# Designing a Binder for a Putative Uroporphyrin-III C-Methyltransferase

The target is a putative uroporphyrin-III C-methyltransferase from Pseudomonadota, possibly one domain of it.

Target sequence: MAVSANRIVLQRIYDVHPPYKTNTFMVDRLWPRGISKTRLDGVVWLKEVAPENELRQWFHQCLNWPEFVVRYQTQLNSSNAWQPLLEVLKQHPITLLYGSRDTEQNHAMVLRDFLLSKLD

Starting binder, 71 residues: QSLKEVIRNLREKLREKIEAFRKFLKKVKKKGELTGEEEEQYESFQIEIIQLKRFIAILERVLRERERRNQ

Predicted structure:
């Protein structure tokens, strides 16, 4: 059984408050609006794993989720920005914080599935 | 890529960011005044450097745990 809820937890930043678990990472490219720096004390901001600005802007204009998934996976495969996060995941569960209002179709879900696929 | 290599790569990124911040500070010192854009850039450098240090610290702890298990 894939215990993804135990290994990678996704939380929307606007729905949670400190204290955060160890190994909690914020994975948006831009700092979330209205969130103070102290509200994210203890959280590591990893903007390099987030969708590039061009991809984000493209998606905002068209809202084509299936194509977004393909393009974001391509971005992830073309770099090693996610490798440090995978090294933590090999030994500890992690939490990924994201800002999107859409809890069913957001980039953190794509990143989670990508990382789990690398654990084989 | 080994965990040691991952850490080494992040330390290199940290060194590069610190050097870029140093160059930025020299440039703005010559001007004597920061624009609003430059103030944002100043804060961005500080945040990015702190975040890299924190991430490296996490990975160094993971490395120590892994090495302890292998002994």
């Amino acid at each position: 059984m894939a215990v993804s809820a135990n290994r990678i937890v996704l939380q929307r930043i606007y729905d949670v408050h400190p204290p955060y678990k160890t190994n909690t990472f914020m994975v948006d490219r831009l700092w979330p609006r209205g969130i103070s720096k102290t509200r994210l004390d203890g959280v590591v901001w990893l903007k390099e794993v987030a969708p590039e600005n061009e991809l984000r802007q493209w998606f905002h204009q068209c809202l084509n989720w299936p194509e977004f998934v393909v393009r974001y996976q391509t971005q992830l495969n073309s770099s090693n920005a996610w490798q440090p996060l995978l090294e933590v995941l090999k030994q500890h569960p992690i939490t990924l914080l994201y800002g999107s209002r859409d809890t069913e179709q957001n980039h953190a879900m794509v990143l989670r599935d990508f990382l789990l696929s690398k654990l084989d | 890529q080994s965990l040691k290599e991952v850490i080494r790569n992040l330390r290199e990124k940290l060194r590069e960011k610190i050097e870029a911040f140093r160059k930025f500070l020299k440039k703005v010192k010559k001007k004597g005044e920061l624009t609003g854009e430059e103030e944002e850039q100043y804060e961005s450098f500080q945040i990015e450097i702190i975040q890299l240090k924190r991430f490296i610290a996490i990975l160094e702890r993971v490395l120590r745990e892994r090495e302890r298990r292998n002994q």

All the structures and binding results described here were computed by models; none was measured in a laboratory.

## Helix 2, from K47 to V88

The first variant, built on the starting design, carries I58L + V62R, two edits in the binder's second helix. Predicted affinity falls sharply, and the template stays as it was. In the template, I58 rests against the target's F25, while V62 lies against V88 and Q91 and its backbone hydrogen-bonds to Q91. The variant has no reliably predicted placement, so its new contacts cannot be read. A long, charged arginine probably suits the nonpolar V88 poorly, but the two edits were made together and their effects cannot be separated.

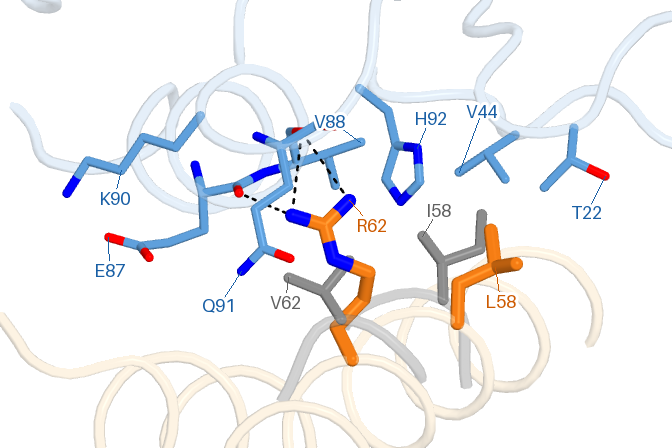
I58L + V62R near the target's T22, V44, E87, V88, K90, Q91 and H92, with old side chains in gray, new ones in orange and target residues in blue. The close-ups each come from a single predicted structure, whose polar contacts are dashed; the description keeps to bonds found in a majority of the models.

The next variant makes a single edit in helix 2, E48D. It is predicted to boost binding, and D48 is carried forward into the template. Glutamate at this position forms a salt bridge with the target's K47, and aspartate forms the same one. The edit keeps the negative charge and shortens the side chain by one carbon. Opposite charges explain why both residues suit K47, but the contacts do not show why the shorter one does better.

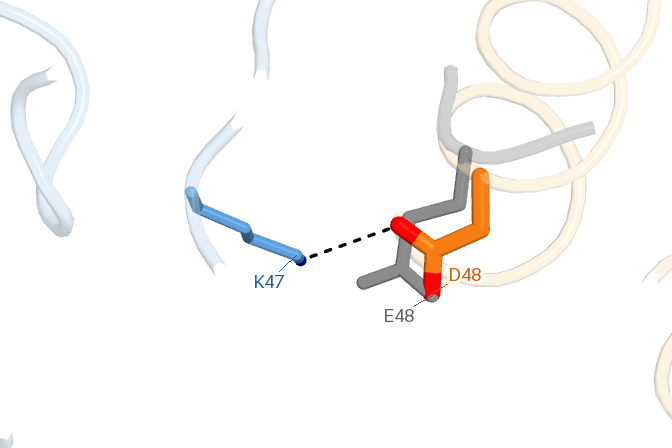
E48D beside the target's K47.

Q51G + F55S changes two positions one helical turn apart. The variant scores far below the template, which is kept. Q51 had lain against the target's W45, with its side chain hydrogen-bonded to that residue's backbone; G51 has no side chain to do either and only grazes V44. F55 had covered F25, V44, L46 and P84, whereas S55 makes only slight contact with V44 and L46. V6 gains a contact with Q83. The likely reason for the fall is the loss of side-chain bulk, above all the aromatic ring, although the pair does not show how much each edit costs.

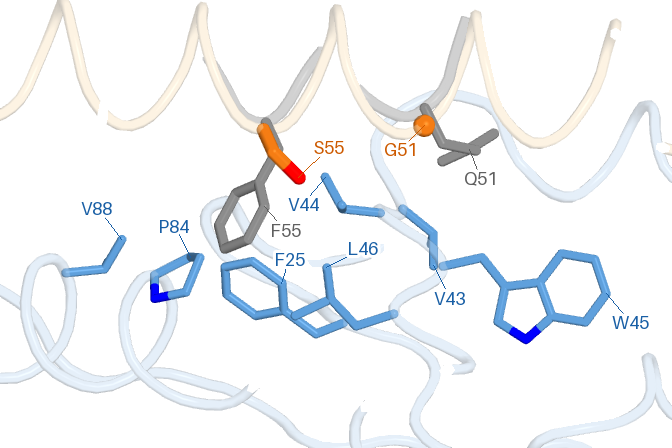
Q51G + F55S near the target's F25, V43, V44, W45, L46, P84 and V88.

L59S is a single edit on the same helix, and it is predicted to be severely damaging. The template does not change. Leucine at 59 sits against the target's P84, and so does the serine that replaces it, so the list of contacts alone does not reveal the problem. Serine is smaller and more polar, and it presumably covers less of the nonpolar proline.

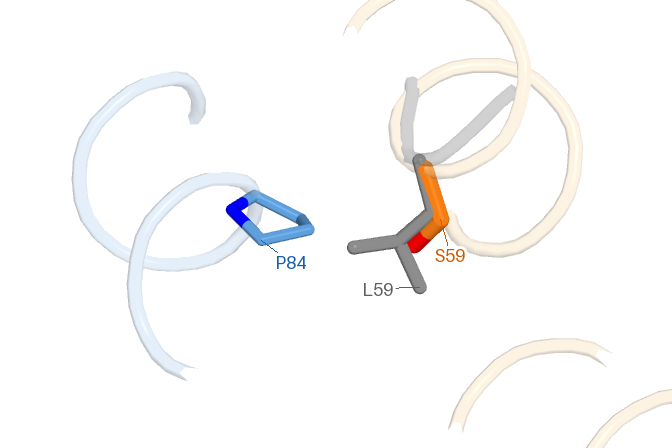
L59S beside the target's P84, with the old binder laid onto the new pose.

## Helix 1 against P84

V6I moves the work to the binder's first helix. Predicted affinity stays about level, so V6 remains in the template. Valine touches the target's P84; isoleucine keeps that contact and reaches Q83 as well. Elsewhere, Q1 gains a hydrogen bond to N80, Q51 touches V44, and the side chain of R54 hydrogen-bonds to the backbone of V43, while L10 loses its contact with P84. Isoleucine is only slightly larger and equally nonpolar, which may be why so little changes overall.

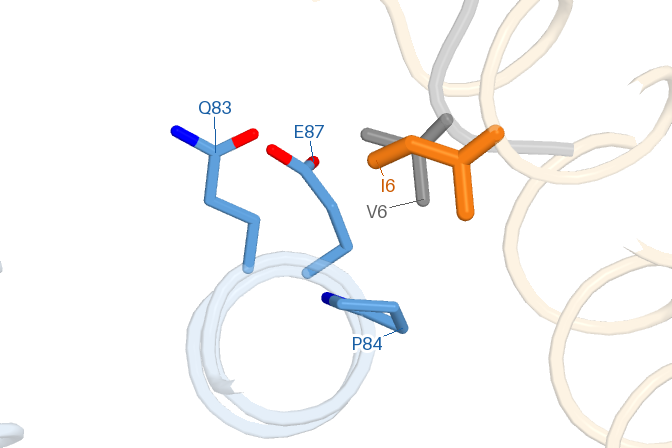
V6I near the target's Q83, P84 and E87.

V6I + I50R repeats that edit and adds an arginine in helix 2. This variant is predicted to diminish binding, and neither edit is kept. I6 again reaches Q83 and P84, while position 50 has no lasting contact with the target before or after. R54 now lies along G42 and V44, and the side chain of Q51 hydrogen-bonds to the backbone of V43. Against these gains, L10 leaves P84, and two salt bridges disappear: binder K13 with the target's E48, and binder D48 with the target's K47. Losing those charge pairs may contribute to the fall. Since V6I alone is nearly neutral, the setback seems to come with I50R or with the combination.

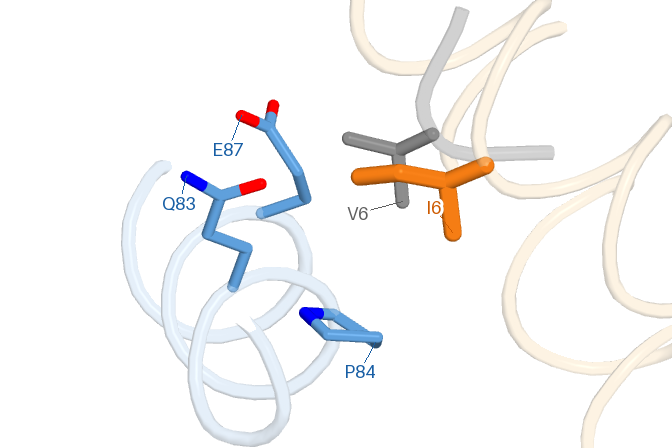
V6I, from the variant V6I + I50R, near the target's Q83, P84 and E87.

L10E + Q46E places a negative charge on each helix. The pair is predicted to be tolerated, with no clear change, and the template keeps L10 and Q46. L10 touches the target's P84, and E10 still does. Position 46 makes no lasting contact with either residue. The carbon chain of glutamate can probably still cover part of the proline, so this spot does not appear to demand a fully nonpolar side chain.

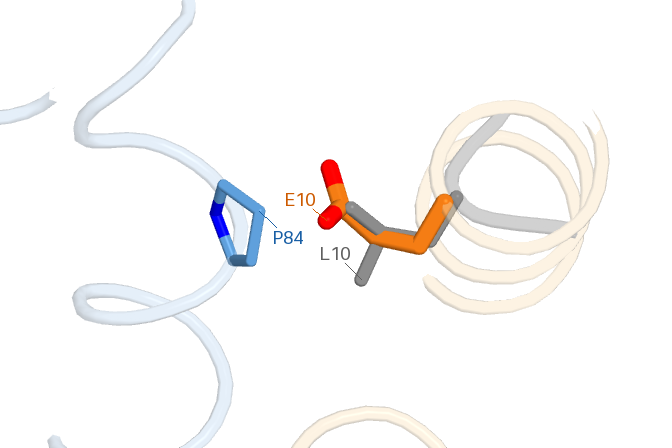
L10E, from the variant L10E + Q46E, beside the target's P84.

## Helix 2 between F25 and Q91

I58A trims a side chain in helix 2 down to a single methyl group. Predicted affinity drops steeply, and I58 stays. In the current template, isoleucine rests against both F25 and V88 of the target; alanine holds no lasting contact with either. Because this is the only edit, the comparison is clean: the lost nonpolar bulk is the likely cause.

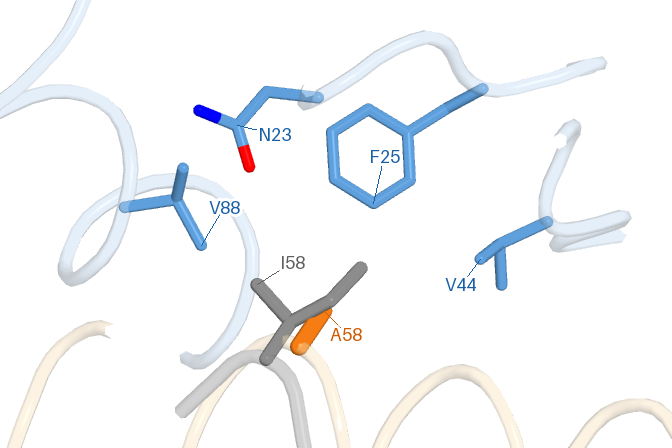
I58A near the target's N23, F25, V44 and V88.

F55W + R66K alters one aromatic and one positively charged residue. The variant scores below the template, which therefore remains in place. W55 keeps all of phenylalanine's partners, F25, V44, L46 and P84, and adds V88. K66 keeps the salt bridge with E87 but loses R66's hydrogen bond and its other contact with Q91. Around them, Q51 and R54 gain side-chain hydrogen bonds to the backbone of V43, and Q51 also touches V44. L3 leaves E87, L10 leaves P84, and K13 loses its salt bridge with the target's E48. Lysine has fewer hydrogen-bonding groups than arginine, which may matter beside Q91, but the separate effects remain unknown.

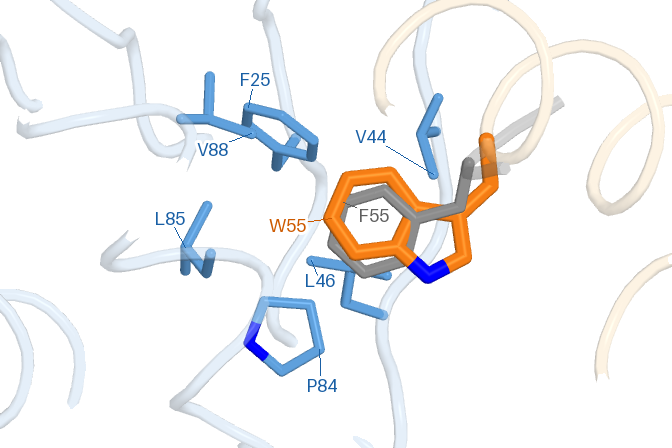
F55W, from the variant F55W + R66K, near the target's F25, V44, L46, P84, L85 and V88.

## Both helices and the binder's N-terminus

V6I + Q46E combines two positions already seen in other pairings. It is predicted to bind about as well as the template, so nothing is carried forward. I6 touches Q83 as well as P84, and E46 makes a glancing contact with K37, a residue of opposite charge. R54 gains a contact with G42 and a side-chain hydrogen bond to the backbone of V43; the side chain of R66 gains one to the backbone of E87. L10 loses P84, and K13 loses the target's E48. These gains and losses may roughly cancel.

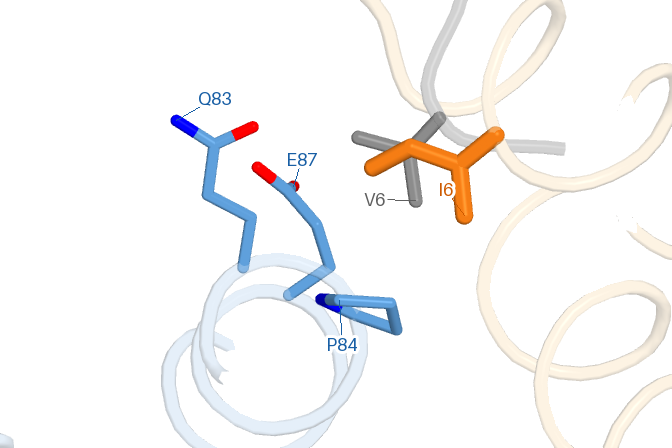
V6I, from the variant V6I + Q46E, near the target's Q83, P84 and E87.

L10F + E43F introduces two phenylalanines, one per helix. The result is a large predicted loss of binding, and both original residues stay. F10 still touches P84, as leucine did. E43 had only brushed the target's K37, and F43 has no lasting contact; meanwhile the side chain of R66 gains a hydrogen bond to the backbone of E87. Removing a negative charge near a lysine could cost something, but these small changes do not account for so large a fall.

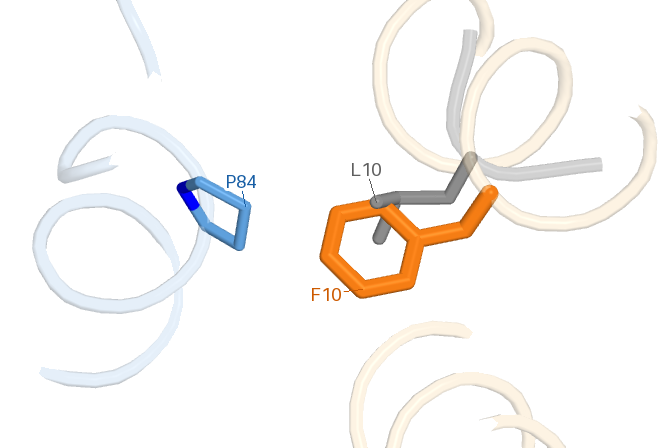
L10F, from the variant L10F + E43F, beside the target's P84.

S44W + R66H alters both ends of helix 2's contact surface. The pair is predicted to be strongly damaging, and the template is unchanged. S44 merely skims K47, whereas W44 lies against W31 and W45. H66 keeps a hydrogen bond to Q91 but gives up arginine's salt bridge with E87. E43 gains a salt bridge with K37, and K13 loses the one with the target's E48. Histidine is shorter than arginine and usually carries little positive charge at neutral pH, a plausible reason for the lost pairing with E87. What W44 contributes to the fall cannot be isolated.

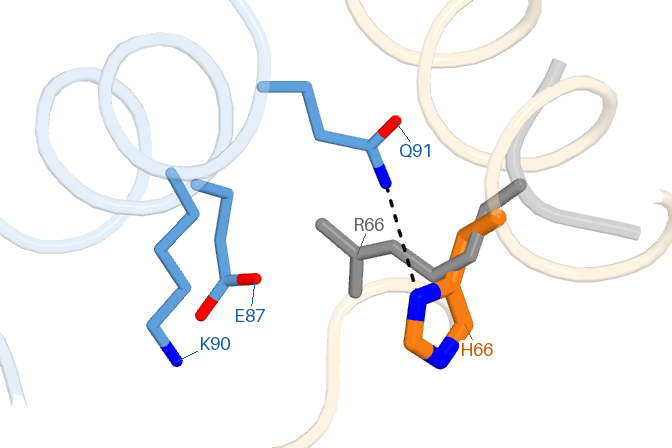
R66H, from the variant S44W + R66H, near the target's E87, K90 and Q91.

Q1M edits the loop residue at the binder's N-terminus. Predicted affinity is essentially unchanged, and Q1 is retained. Glutamine lies loosely near the target's N80, Q83 and E87, while methionine settles against Q83 alone. With such light contact to begin with, exchanging a polar side chain for a nonpolar one probably has little to disturb.

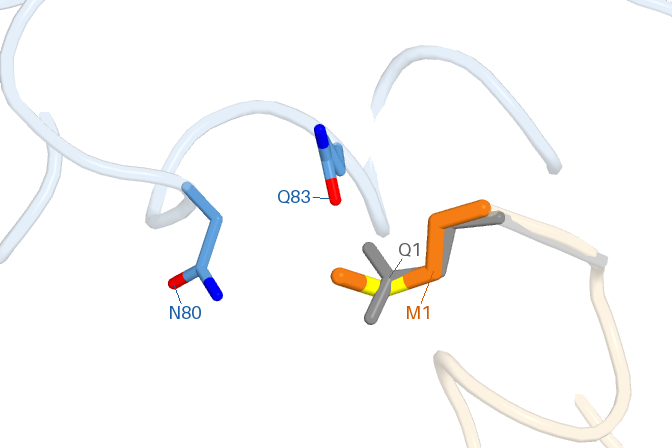
Q1M near the target's N80 and Q83.

## Helix 2 beside W45

Q51R + L59I changes two residues that face the target from helix 2. The variant scores far below the template, which stays in use. R51 retains the contact with W45 and the side-chain hydrogen bond to its backbone. It also touches K47, a residue of like charge, while forming a salt bridge with the target's E48. K13, which had paired with that same glutamate, loses it. I59 still touches P84, as L59 did. Repulsion between R51 and K47 may weaken this arrangement, though the part played by L59I is unresolved.

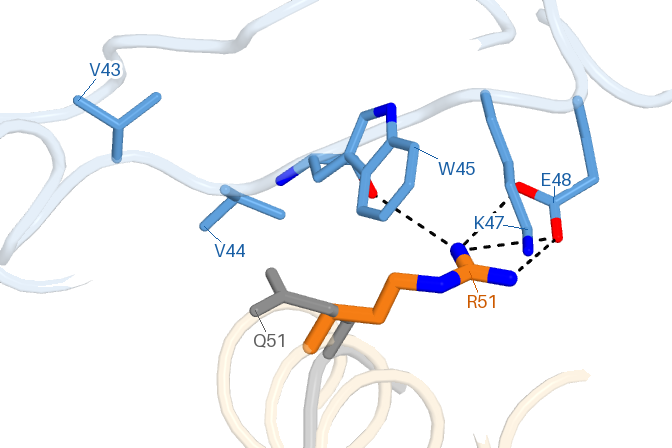
Q51R, from the variant Q51R + L59I, near the target's V43, V44, W45, K47 and E48.

I50R + Q51S edits neighboring positions in the same helix. The pair is predicted to be advantageous, and both edits join D48 in the template. R50, like I50, has no lasting contact with the target. S51 keeps the side-chain hydrogen bond to the backbone of W45 and trades its contact with the W45 side of the surface for one with V44. I47 gains W31, and R54 gains G42 and V44, while I58 loses F25. A small polar residue may suit position 51 because it can hydrogen-bond without much bulk. I50R did not help when paired with V6I, but Q51S has not been tested alone, so the credit belongs to the pair.

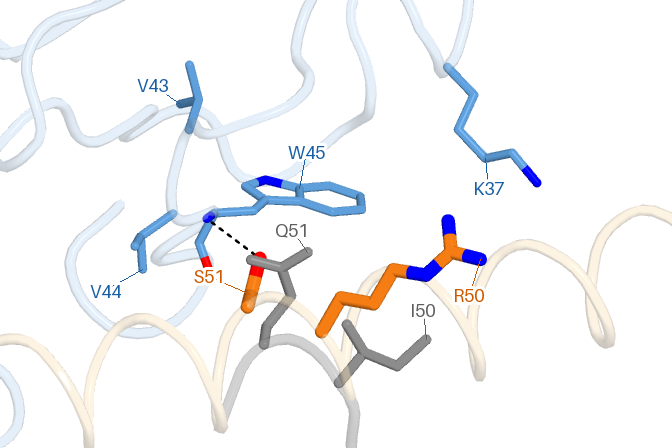
I50R + Q51S near the target's K37, V43, V44 and W45.

## From P84 to G42

V6I is tried again, now on the updated template. Once more there is no clear change in predicted affinity, and V6 stays. Isoleucine adds contacts with Q83 and E87 to the one with P84, while L10 loses its own contact with P84. The new contacts may simply offset the lost one.

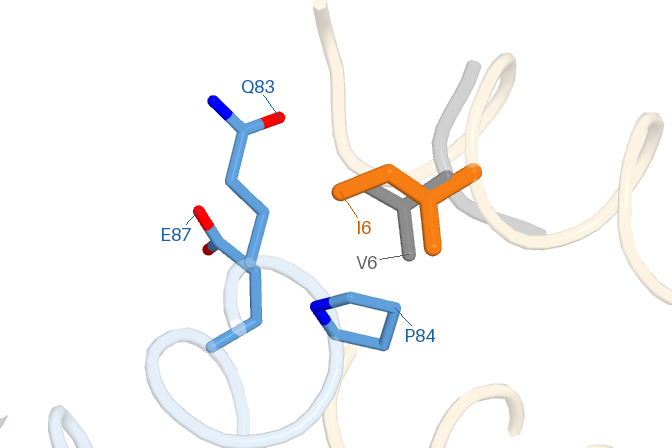
V6I, on the updated template, near the target's Q83, P84 and E87.

F55Y + L59D adds a hydroxyl group at one position and a negative charge at another. Predicted affinity falls heavily, and neither edit is kept. F55 covers F25, V44, L46 and P84, and L59 lies against P84 and V88. The variant's placement is too uncertain to say what replaces those contacts. A charged aspartate is a likely misfit against a proline and a valine, although the tyrosine may also contribute.

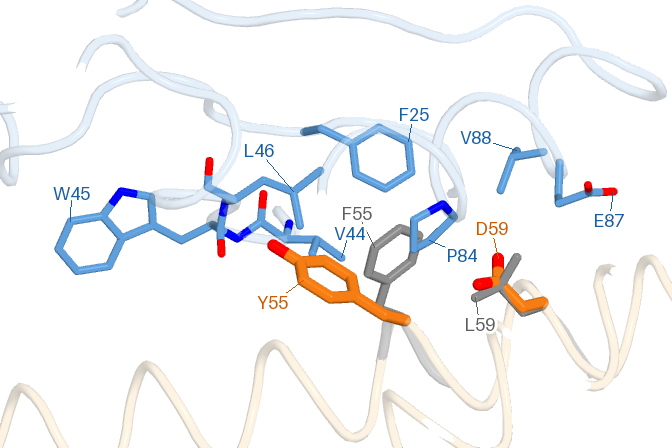
F55Y + L59D near the target's F25, V44, W45, L46, P84, E87 and V88, with the variant laid onto the earlier design's pose.

R50K + R54M changes two arginines in helix 2. The variant is predicted to perform about as well as the template, which keeps both arginines. K50 forms a salt bridge with the target's D41, a partner R50 lacked. M54 touches G42 and V44 just as R54 did. Methionine's long, flexible side chain can plausibly replace the nonpolar part of arginine here, and the added salt bridge brings no clear predicted gain.

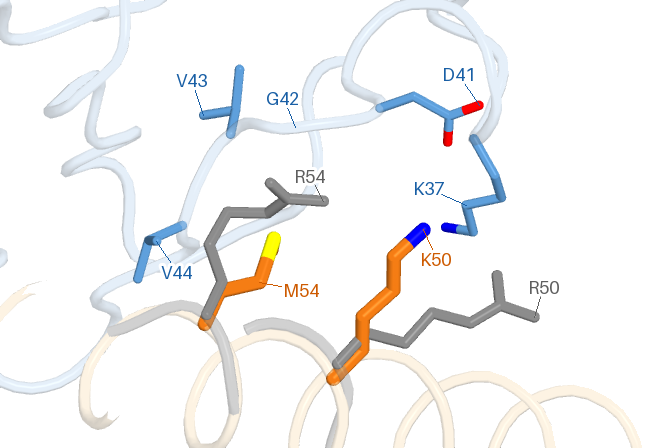
R50K + R54M near the target's K37, D41, G42, V43 and V44.

V6I + N9V places two nonpolar residues in helix 1. Predicted affinity holds steady, and the template is left alone. I6 touches Q83, P84 and E87; position 9 has no lasting contact with asparagine or valine. S51 loses its contact with V44. Since position 9 does not meet the target steadily, its change in polarity probably matters little to the interface.

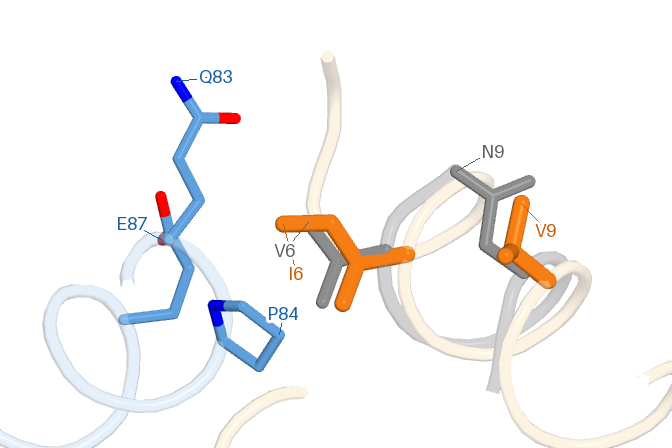
V6I + N9V near the target's Q83, P84 and E87.

## The overall best design

The best design overall is the starting binder with E48D + I50R + Q51S. It is predicted to bind better than the starting design, and its interface is modelled with confidence.

Final binder sequence: QSLKEVIRNLREKLREKIEAFRKFLKKVKKKGELTGEEEEQYESFQIDIRSLKRFIAILERVLRERERRNQ

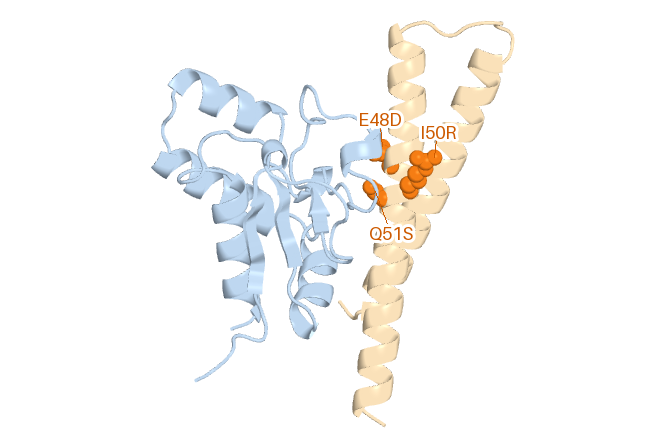
The whole final complex, with the target in pale blue, the binder in pale orange and the side chains that differ from the start shown as orange spheres.

## What this target wants from a binder

The predictions favor a nonpolar core on helix 2. F55 covers F25, V44, L46 and P84, and L59 lies against P84 and V88. I58 also needs its bulk: cutting it to alanine was costly on its own, even though its contacts shift between F25 and V88 from one template to another. L59S was likewise damaging alone, so small or polar residues are best avoided there. Serine, tryptophan and tyrosine at 55 all came with lower predicted affinity, but always beside a second edit, so keeping phenylalanine is the cautious choice rather than a proven need. The same caution applies to V62, where arginine was tried only in a pair.

Around this core, charge and polarity matter. An acidic residue at 48 suits the target's K47, and aspartate is favored over glutamate. Serine at 51, beside V44 and the backbone of W45, belongs to a favorable pair, while glycine and arginine appeared only in poor ones. Arginine at 66 can reach both E87 and Q91; lysine and histidine each lost part of that network in variants that scored lower, again with other edits present.

Helix 1 is more forgiving. Position 6 accepts valine or isoleucine against P84, with no clear benefit from the larger one. Position 10 tolerated glutamate in a pair, whereas phenylalanine appeared in a damaging one. More contacts did not reliably mean better predicted binding, so the predictions favor protecting the nonpolar core and matching charges around it over simply adding bulk.